Interviewer: The target is the nucleotide triphosphate diphosphatase NUDT15 from Notothenioidei: MSDKTMKRPRVGVGVLLTDSAHPGCVLLGKRRSAMGQGKYQLPGGHLEFGETWEECAHREVLEEAGVCLVNVCYASVVNSIKLEEQYHYVTIIMQGELDRKQPGEPENLEPEKNEGWTWTPWDQFPPEELLFLPLANLRQQGFQPFRNIITSSIETQL

The starting minibinder is: MLTEADAAELRRLLGEPDGSVAVFRLVLAVLERSSNSDASDEAKVAVRRYLVPVLQAARRRRDARYGPDDW

Co-folded model of the target and the binder:
Amino acid sequence: MSDKTMKRPRVGVGVLLTDSAHPGCVLLGKRRSAMGQGKYQLPGGHLEFGETWEECAHREVLEEAGVCLVNVCYASVVNSIKLEEQYHYVTIIMQGELDRKQPGEPENLEPEKNEGWTWTPWDQFPPEELLFLPLANLRQQGFQPFRNIITSSIETQL
Amino acid sequence: MLTEADAAELRRLLGEPDGSVAVFRLVLAVLERSSNSDASDEAKVAVRRYLVPVLQAARRRRDARYGPDDW
């Protein structure tokens, strides 16, 4: 195998994991190792050869958090480049709901890579400088994961 | 639901050099059936706890062959 390969971007999947028991929240973890140590991330990982995006989302959440998803669908894509760290990922952002027909809560199954999972309100997110680059880029797009965020007041227009 | 046929197929695929994606697909299919079943919570947890290590084993075999990825 040659030691001299041209560096190319990698493809990953990040998952906006939501849960009807935690309205308006997504699951975030704090990176423990590698690039972006100490920054907040979505569950996710590298797209494997032969996987669909949906399969990757299901697999990574199961591997990292031990839970299943339903209603997995495309949300966005971000192109994240930080050449001083030799980082270039095209990250497919998938959205999925916690499968509540399965018992249990997200668990931290890769504790050497992640400090734990927390349900985090989208409208009370950590500041951008604390977000791992793909997640920071997603926020910068103005992405809105909760299409039915509605404040209604019966008293508003009588 | 985990059938004897599913378990045998998972073991076969784990033994194949390029079987990891097929393992992922079968694990996900089994978990979907378990979720949609009338099984007790305990039985559903047991199936999931059996299958997560199977995914991890398939991932380790791929990493050993092609090298690990940094996310």

All structures and binding outcomes here are predictions, with no measurements behind them.

What happens when the binder's Asp69 is mutated to Glu?

Designer: Predicted binding stays about the same, so the starting design is kept. This loop aspartate hydrogen-bonds to the target's His46 but sits near the like charge of its Glu48. Glutamate still touches His46 and exchanges the hydrogen bond for a salt bridge with target Arg10, apparently an even trade.

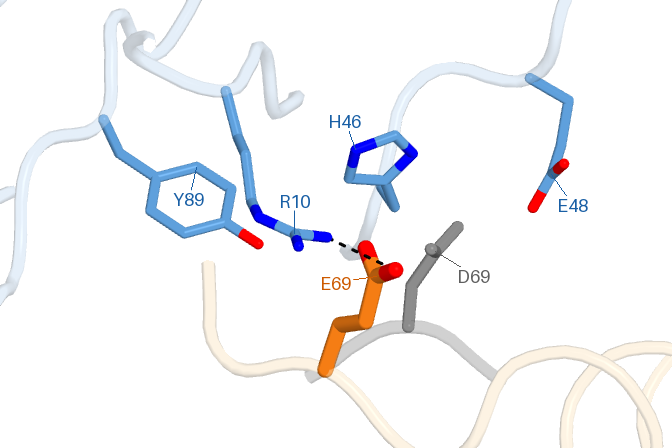
Asp69 to Glu, with the old side chain gray, the new one orange, and target Arg10, His46, Glu48 and Tyr89 blue. Only one of the repeated predictions is pictured each time, with dashes for its possible hydrogen bonds; a bond that most other predictions lack is treated as absent in the text.

Interviewer: What about Ser34 to Lys, Lys44 to Glu, Arg48 to Asn and Val52 to Met in the binder?

Designer: That variant is predicted to bind far worse. In the starting binder, Lys44 and Arg48 on helix 3 hydrogen-bond to the target's backbone, the former at Lys101 and the latter at Gly66 and Pro103. Removing those long donors may be costly, but the variant cannot be placed reliably, so its contacts are unknown.

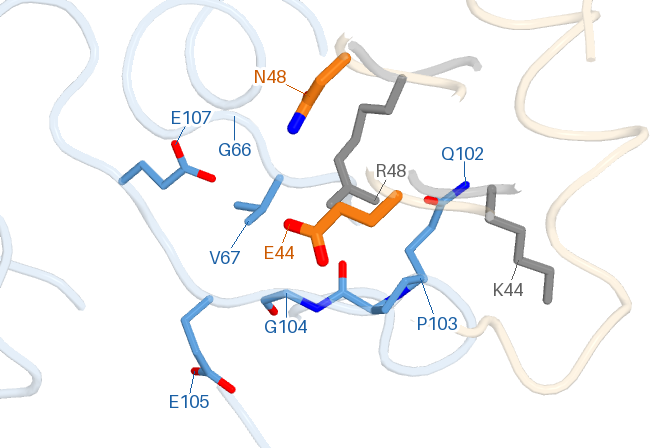
Lys44 to Glu and Arg48 to Asn, laid onto the earlier pose near target Gly66, Gln102 and Pro103.

Interviewer: And Asn36 to Phe, Val52 to Ile, Arg59 to Tyr and Trp71 to Glu?

Designer: They leave predicted binding essentially unchanged and are not kept. The binder's Trp71 lies against target strands at Gly14, Gly44, Tyr89 and Thr91, whereas glutamate finds no lasting partner. Gains elsewhere may compensate: Ile52 reaches the target's Leu62, Gly66 and Leu109, and Tyr59 rests against the target's own Arg59 without the former charge repulsion.

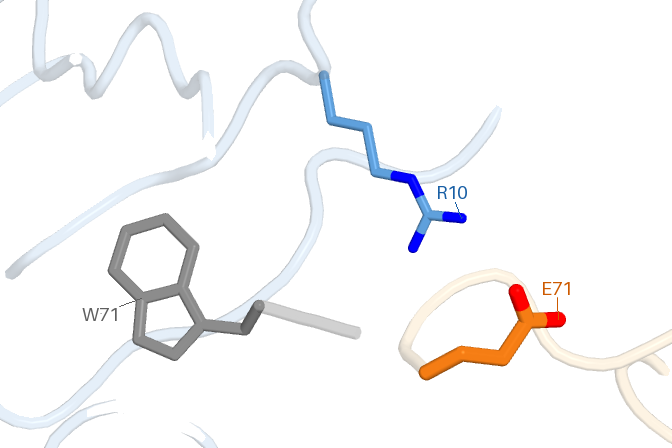
Trp71 to Glu near target Arg10, with the old binder laid onto the new pose.

Interviewer: How do Arg25 to Tyr and Arg62 to His fare?

Designer: The pair is predicted to bind much worse. Tyr25, on helix 2, still touches target Glu55 and adds a hydrogen bond to Glu51. His62 hydrogen-bonds to target Glu48 where arginine formed a salt bridge. Taking positive charge away from this acidic surface plausibly hurts, though the two effects cannot be separated.

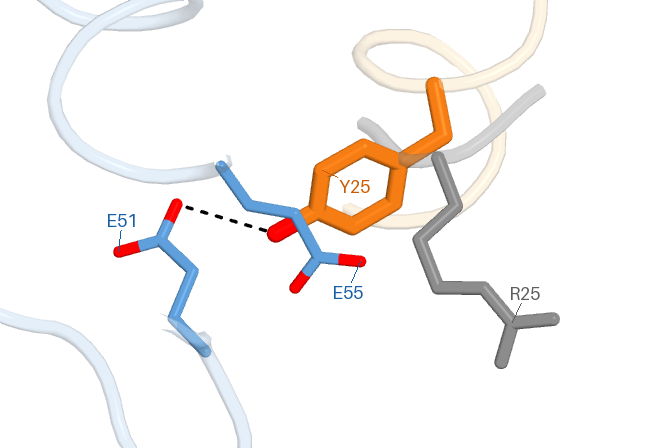
Arg25 to Tyr beside target Glu51 and Glu55.

Interviewer: What comes of Asp41 to Asn, Arg48 to Pro, Gln56 to Asp and Asp69 to Val?

Designer: This variant is also predicted to bind far worse. Proline cannot supply Arg48's hydrogen bonds and may distort helix 3. Nearby, the binder's Lys44 loses its bond to target Lys101, and Arg49 its salt bridge to target Glu107. Asn41 and Asp56 make little or no contact, while Val69 stays against target His46.

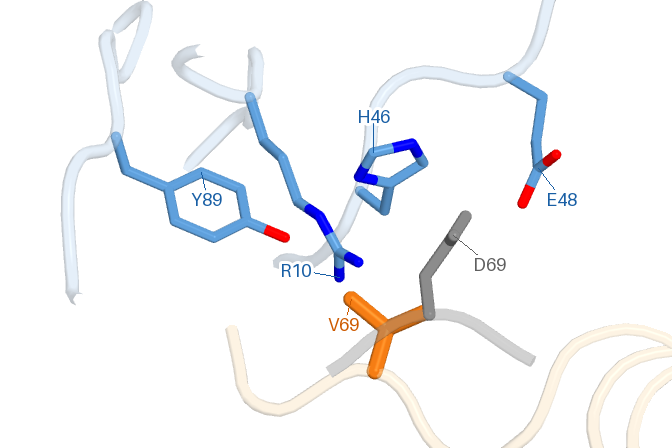
Asp69 to Val among target Arg10, His46, Glu48 and Tyr89.

Interviewer: And Arg48 to Tyr alone?

Designer: It is predicted to bind worse. Tyrosine keeps the hydrogen bond to the target's Gly66 backbone but loses those to Gln102 and Pro103. The binder's Ser35 also lets go of target Asp99 and Gln102. Arginine's branched tip can donate to several acceptors at once, which a single hydroxyl probably cannot replace.

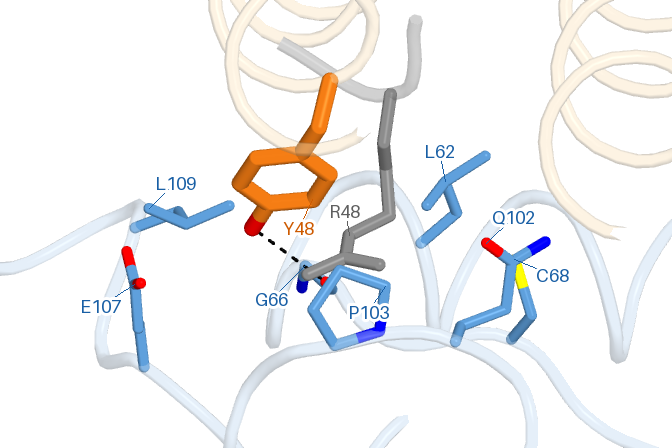
Arg48 to Tyr near target Gly66, Gln102 and Pro103.

Interviewer: What does Gln56 to His do?

Designer: The variant is predicted to bind better and becomes the best design so far. Glutamine on helix 3 only grazes the target's Glu63, whereas histidine lies against it and hydrogen-bonds to its backbone. The ring seems to offer both a packing surface and a well-placed donor.

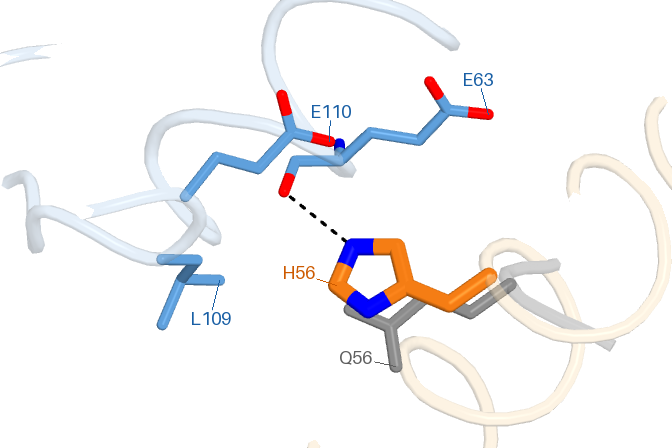
Gln56 to His beside target Glu63, Leu109 and Glu110.

Interviewer: With His56 carried forward, what about Arg62 to Asn and Asp70 to Val?

Designer: Predicted binding hardly moves, and neither is kept. Both give up salt bridges, Arg62 with target Glu48 and Asp70 with target Arg10. However, Asn62 still hydrogen-bonds to Glu48, and Val70 meets the target's Met35 and Tyr87 while its backbone bonds to Tyr89. These contacts may offset the lost charge pairs.

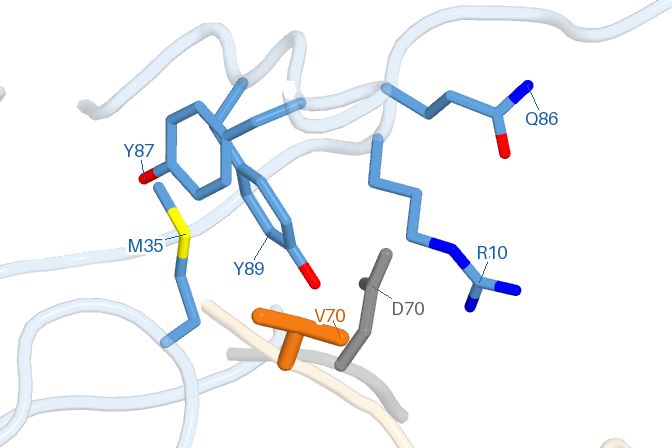
Asp70 to Val among target Arg10, Met35, Tyr87 and Tyr89.

Interviewer: How about Arg25 to Met, Leu28 to Phe, Asn36 to Ser and Arg62 to Glu?

Designer: With those, the design is predicted to bind far worse. In the best design so far, Arg25 pairs with target Glu55 and bonds to the Gly50 backbone. Met25 holds neither, and Ser36 no longer reaches target Lys101. Glu62 turns attraction to target Glu48 into likely repulsion. Phe28 adds contact with target Arg59, evidently too little to compensate.

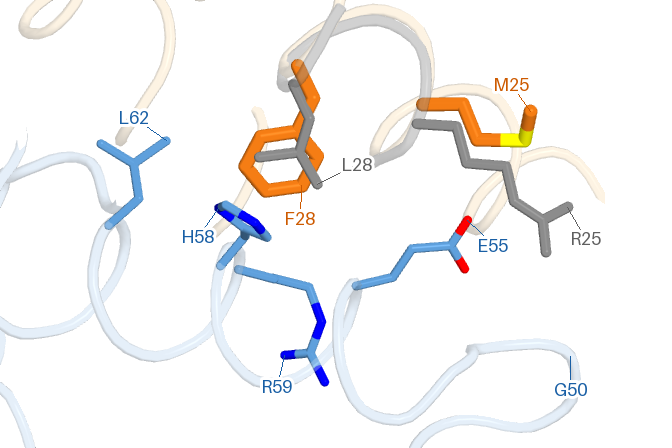
Leu28 to Phe and Arg25 to Met near target Gly50, Glu55, His58 and Arg59.

Interviewer: And Phe24 to Gln, Ser35 to His, Lys44 to Trp and Val45 to Met?

Designer: Much worse binding is predicted. Gln24 and Met45 keep their predecessors' partners. Trp44 spreads over the target's Cys68, Gln102 and Pro103 but gives up the bond to Lys101. His35 gains a bond to that lysine, yet the binder's Asn36 loses its own, and both His35 and Arg48 lack bonds to target Gln102. Bulky side chains may disturb this polar network.

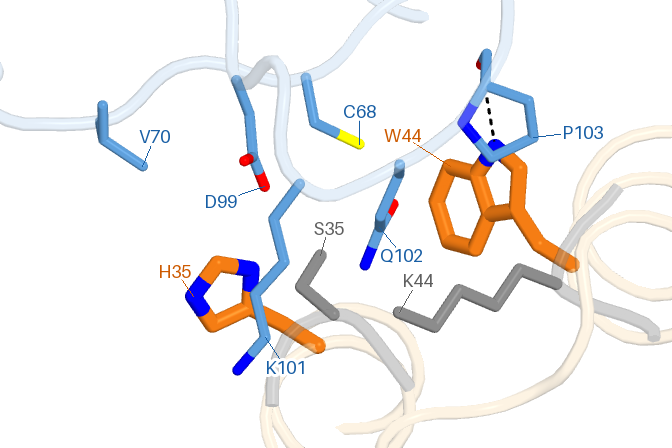
Ser35 to His and Lys44 to Trp near target Cys68, Asp99, Lys101 and Gln102.

Interviewer: What happens with Phe24 to Gln, Arg25 to Lys, Lys44 to Leu and Arg48 to Asn?

Designer: Again, the variant is predicted to bind far worse. Gln24 and Lys25 preserve the earlier contacts, which points suspicion at helix 3. There Leu44 cannot bond to target Lys101, and the short Asn48 only brushes the target's Gly66, Cys68 and Gln102. The binder's Ser35 and Asn36 lose hydrogen bonds too.

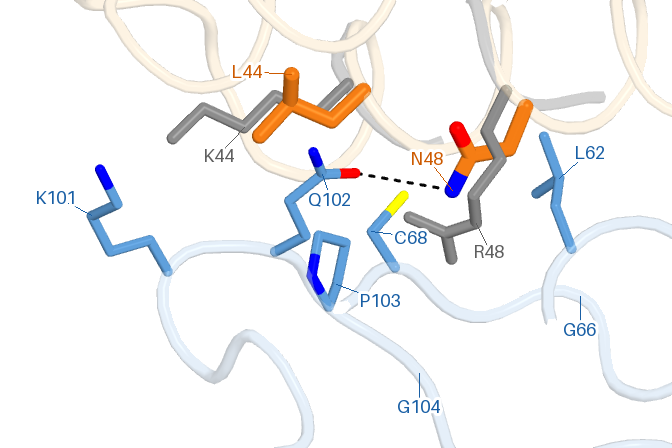
Arg48 to Asn and Lys44 to Leu beside target Gly66, Lys101, Gln102 and Pro103.

Interviewer: What about Leu31 to Val, Leu55 to Gln, Arg62 to Gly and Asp69 to Asn?

Designer: This combination is predicted to bind worse. Both binder leucines cover the target's Leu62, but Val31 scarcely reaches it and Gln55 touches only target Glu63. Gly62 forfeits the salt bridge with target Glu48. Reduced hydrophobic packing and charge pairing probably outweigh Asn69's new backbone bond to target Tyr89.

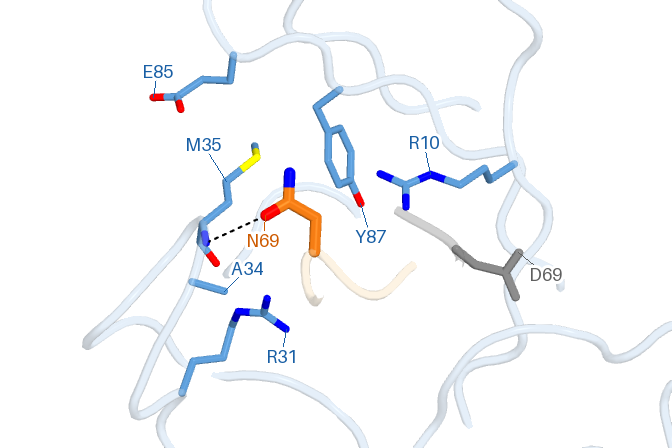
Asp69 to Asn near target Arg10, Met35 and Tyr87, with the old binder laid onto the new pose.

Interviewer: And Arg48 to Ser with Arg62 to Asn?

Designer: The prediction is worse binding. Serine is too short to span the target's Gly66, Gln102 and Pro103, while Asn62 keeps a hydrogen bond to target Glu48. Since Asn62 is tolerated alongside Val70, losing Arg48 is the likelier cause.

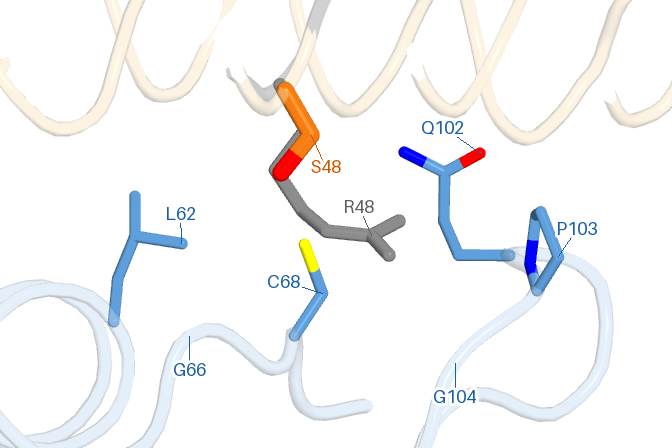
Arg48 to Ser among target Leu62, Gly66, Gln102 and Pro103.

Interviewer: How do Arg59 to Lys and Asp69 to Val fare?

Designer: This variant is predicted to bind better, so both join His56 in the best design so far. Like the arginine, Lys59 lies near the target's positive Lys113, but it adds a salt bridge to target Glu110. Val69 rests on the target's Arg10 and His46 and removes a negative charge near Glu48. Either mutation could account for the gain.

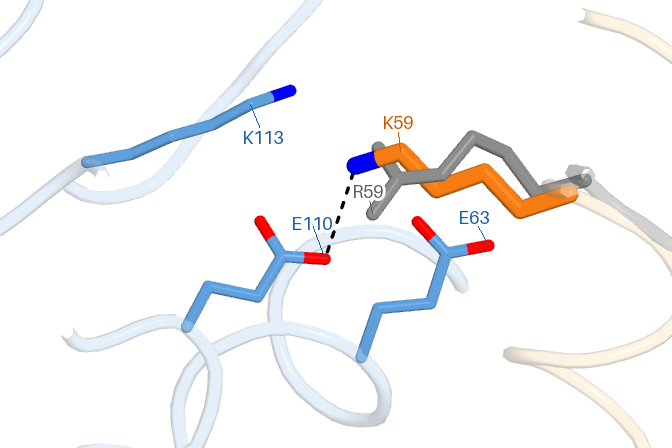
Arg59 to Lys near target Glu63, Glu110 and Lys113.

Interviewer: What comes of Phe24 to Leu, Val47 to Thr, Arg49 to Glu and Ala57 to Glu?

Designer: Better binding is predicted, and all four are carried forward. Leu24 keeps contact with the target's Glu55 and Arg59 and trades His58 for Glu51. The other three have no stable target partner, and Arg49's salt bridge to target Glu107 disappears. Elsewhere, binder Val52 meets target Leu62, and Asp70's backbone bonds to target Tyr89. These contacts do not clearly explain the improvement.

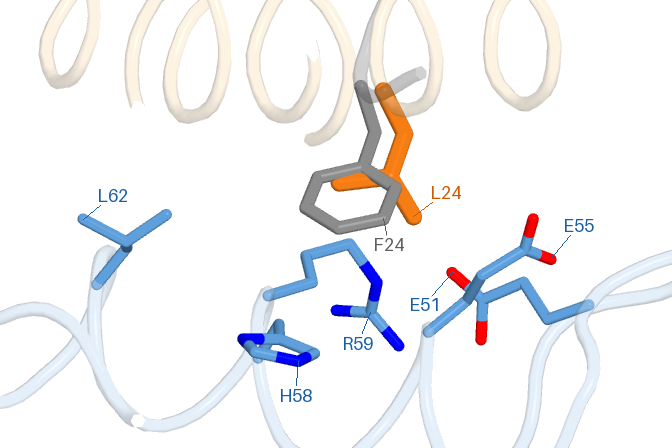
Phe24 to Leu beside target Glu51, Glu55, His58 and Arg59.

Interviewer: And Leu24 to Val with Leu31 to Phe?

Designer: The variant is predicted to bind about as well, and the leucines stay. The smaller Val24 touches only target Arg59, while Phe31 covers the target's Leu62 and Cys68 as leucine does. That patch seems to accept a larger hydrophobic group, although the binder's Arg48 and Val52 lose some contact.

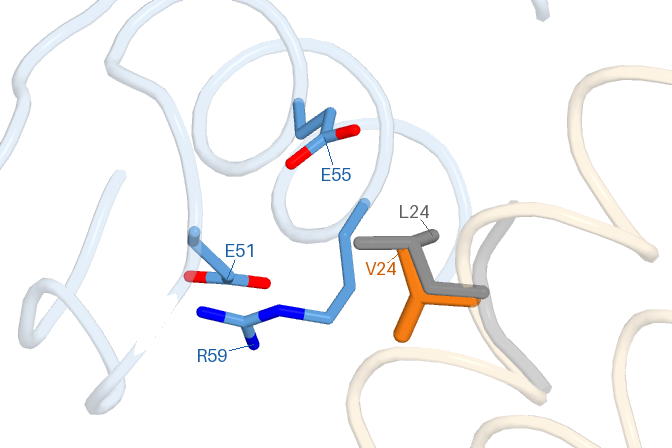
Leu24 to Val near target Glu51, Glu55 and Arg59.

Interviewer: What about Val21 to Met, Leu24 to Phe, Ser35 to Thr and Lys44 to Arg?

Designer: That set is predicted to bind worse. Thr35 and Arg44 preserve the hydrogen bonds at their positions. Met21 shifts from target Gly50 to Glu51, which Phe24 does not touch. The binder's Leu28 also leaves target Glu55, and Asn36 releases target Lys101. Larger side chains may seat helix 2 less well, but no single cause is isolated.

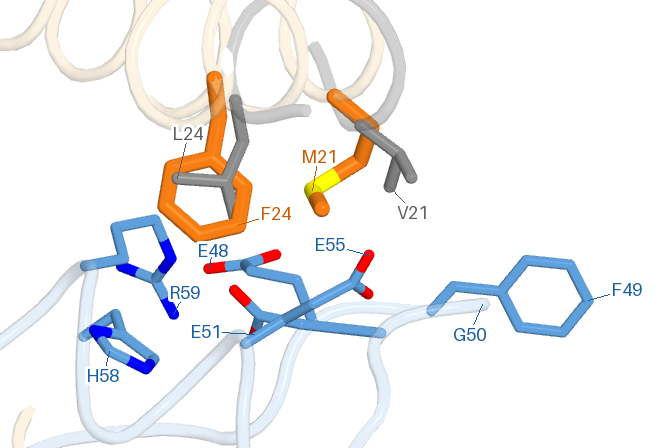
Leu24 to Phe and Val21 to Met near target Gly50, Glu51, Glu55 and Arg59.

Interviewer: What does Arg25 to Lys do alone?

Designer: It makes no real difference to predicted binding, so arginine stays. Lysine loses the hydrogen bond to the target's Gly50 backbone but keeps the salt bridge with Glu55, suggesting that the charge matters more here.

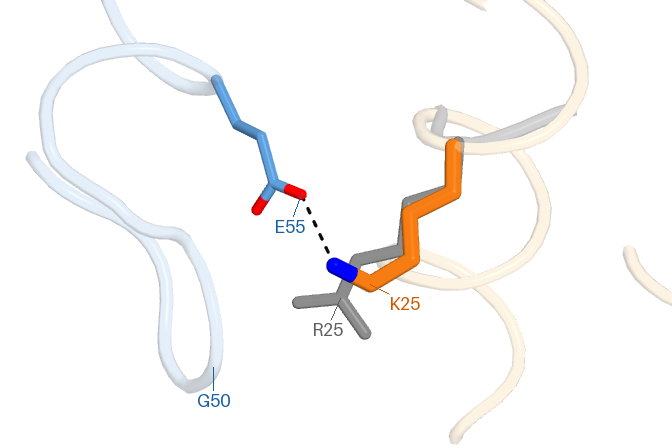
Arg25 to Lys beside target Gly50 and Glu55.

Interviewer: Which design is best overall?

Designer: The one combining Phe24 to Leu, Val47 to Thr, Arg49 to Glu, Gln56 to His, Ala57 to Glu, Arg59 to Lys and Asp69 to Val. It is predicted to bind far better than the start, and its interface is modelled with confidence.

Its sequence is: MLTEADAAELRRLLGEPDGSVAVLRLVLAVLERSSNSDASDEAKVATREYLVPVLHEAKRRRDARYGPVDW

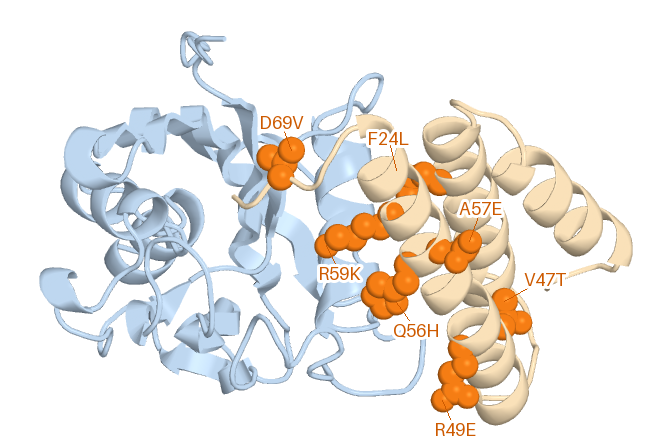
The final complex, with the target pale blue, the binder pale orange and side chains that differ from the start as orange spheres.

Interviewer: So what does this target want from a binder?

Designer: The predictions favor arginine at binder position 48, linking the target's Gly66, Gln102 and Pro103. Every variant replacing it is predicted to bind worse. Around it, they favor hydrogen-bonding side chains at 35, 36 and 44 for the target loop from Asp99 to Pro103, and hydrophobic ones at 31, 52 and 55 over target Leu62.

They also favor histidine at 56 against target Glu63, the only gain traced to a single mutation, a positive charge at 25 facing target Glu55, and arginine or possibly a neutral donor at 62 facing target Glu48. The binder's Leu24, Lys59 and Val69 are supported only as parts of combinations. Its Trp71 makes broad contact with the target's strands, though one combination does without it at no predicted cost.

The predictions argue against shortening Arg48 or putting proline there. Less directly, they argue against negative charge near target Glu48, bulky rings at binder positions 35 and 44 together, and smaller or polar replacements for the leucines covering target Leu62.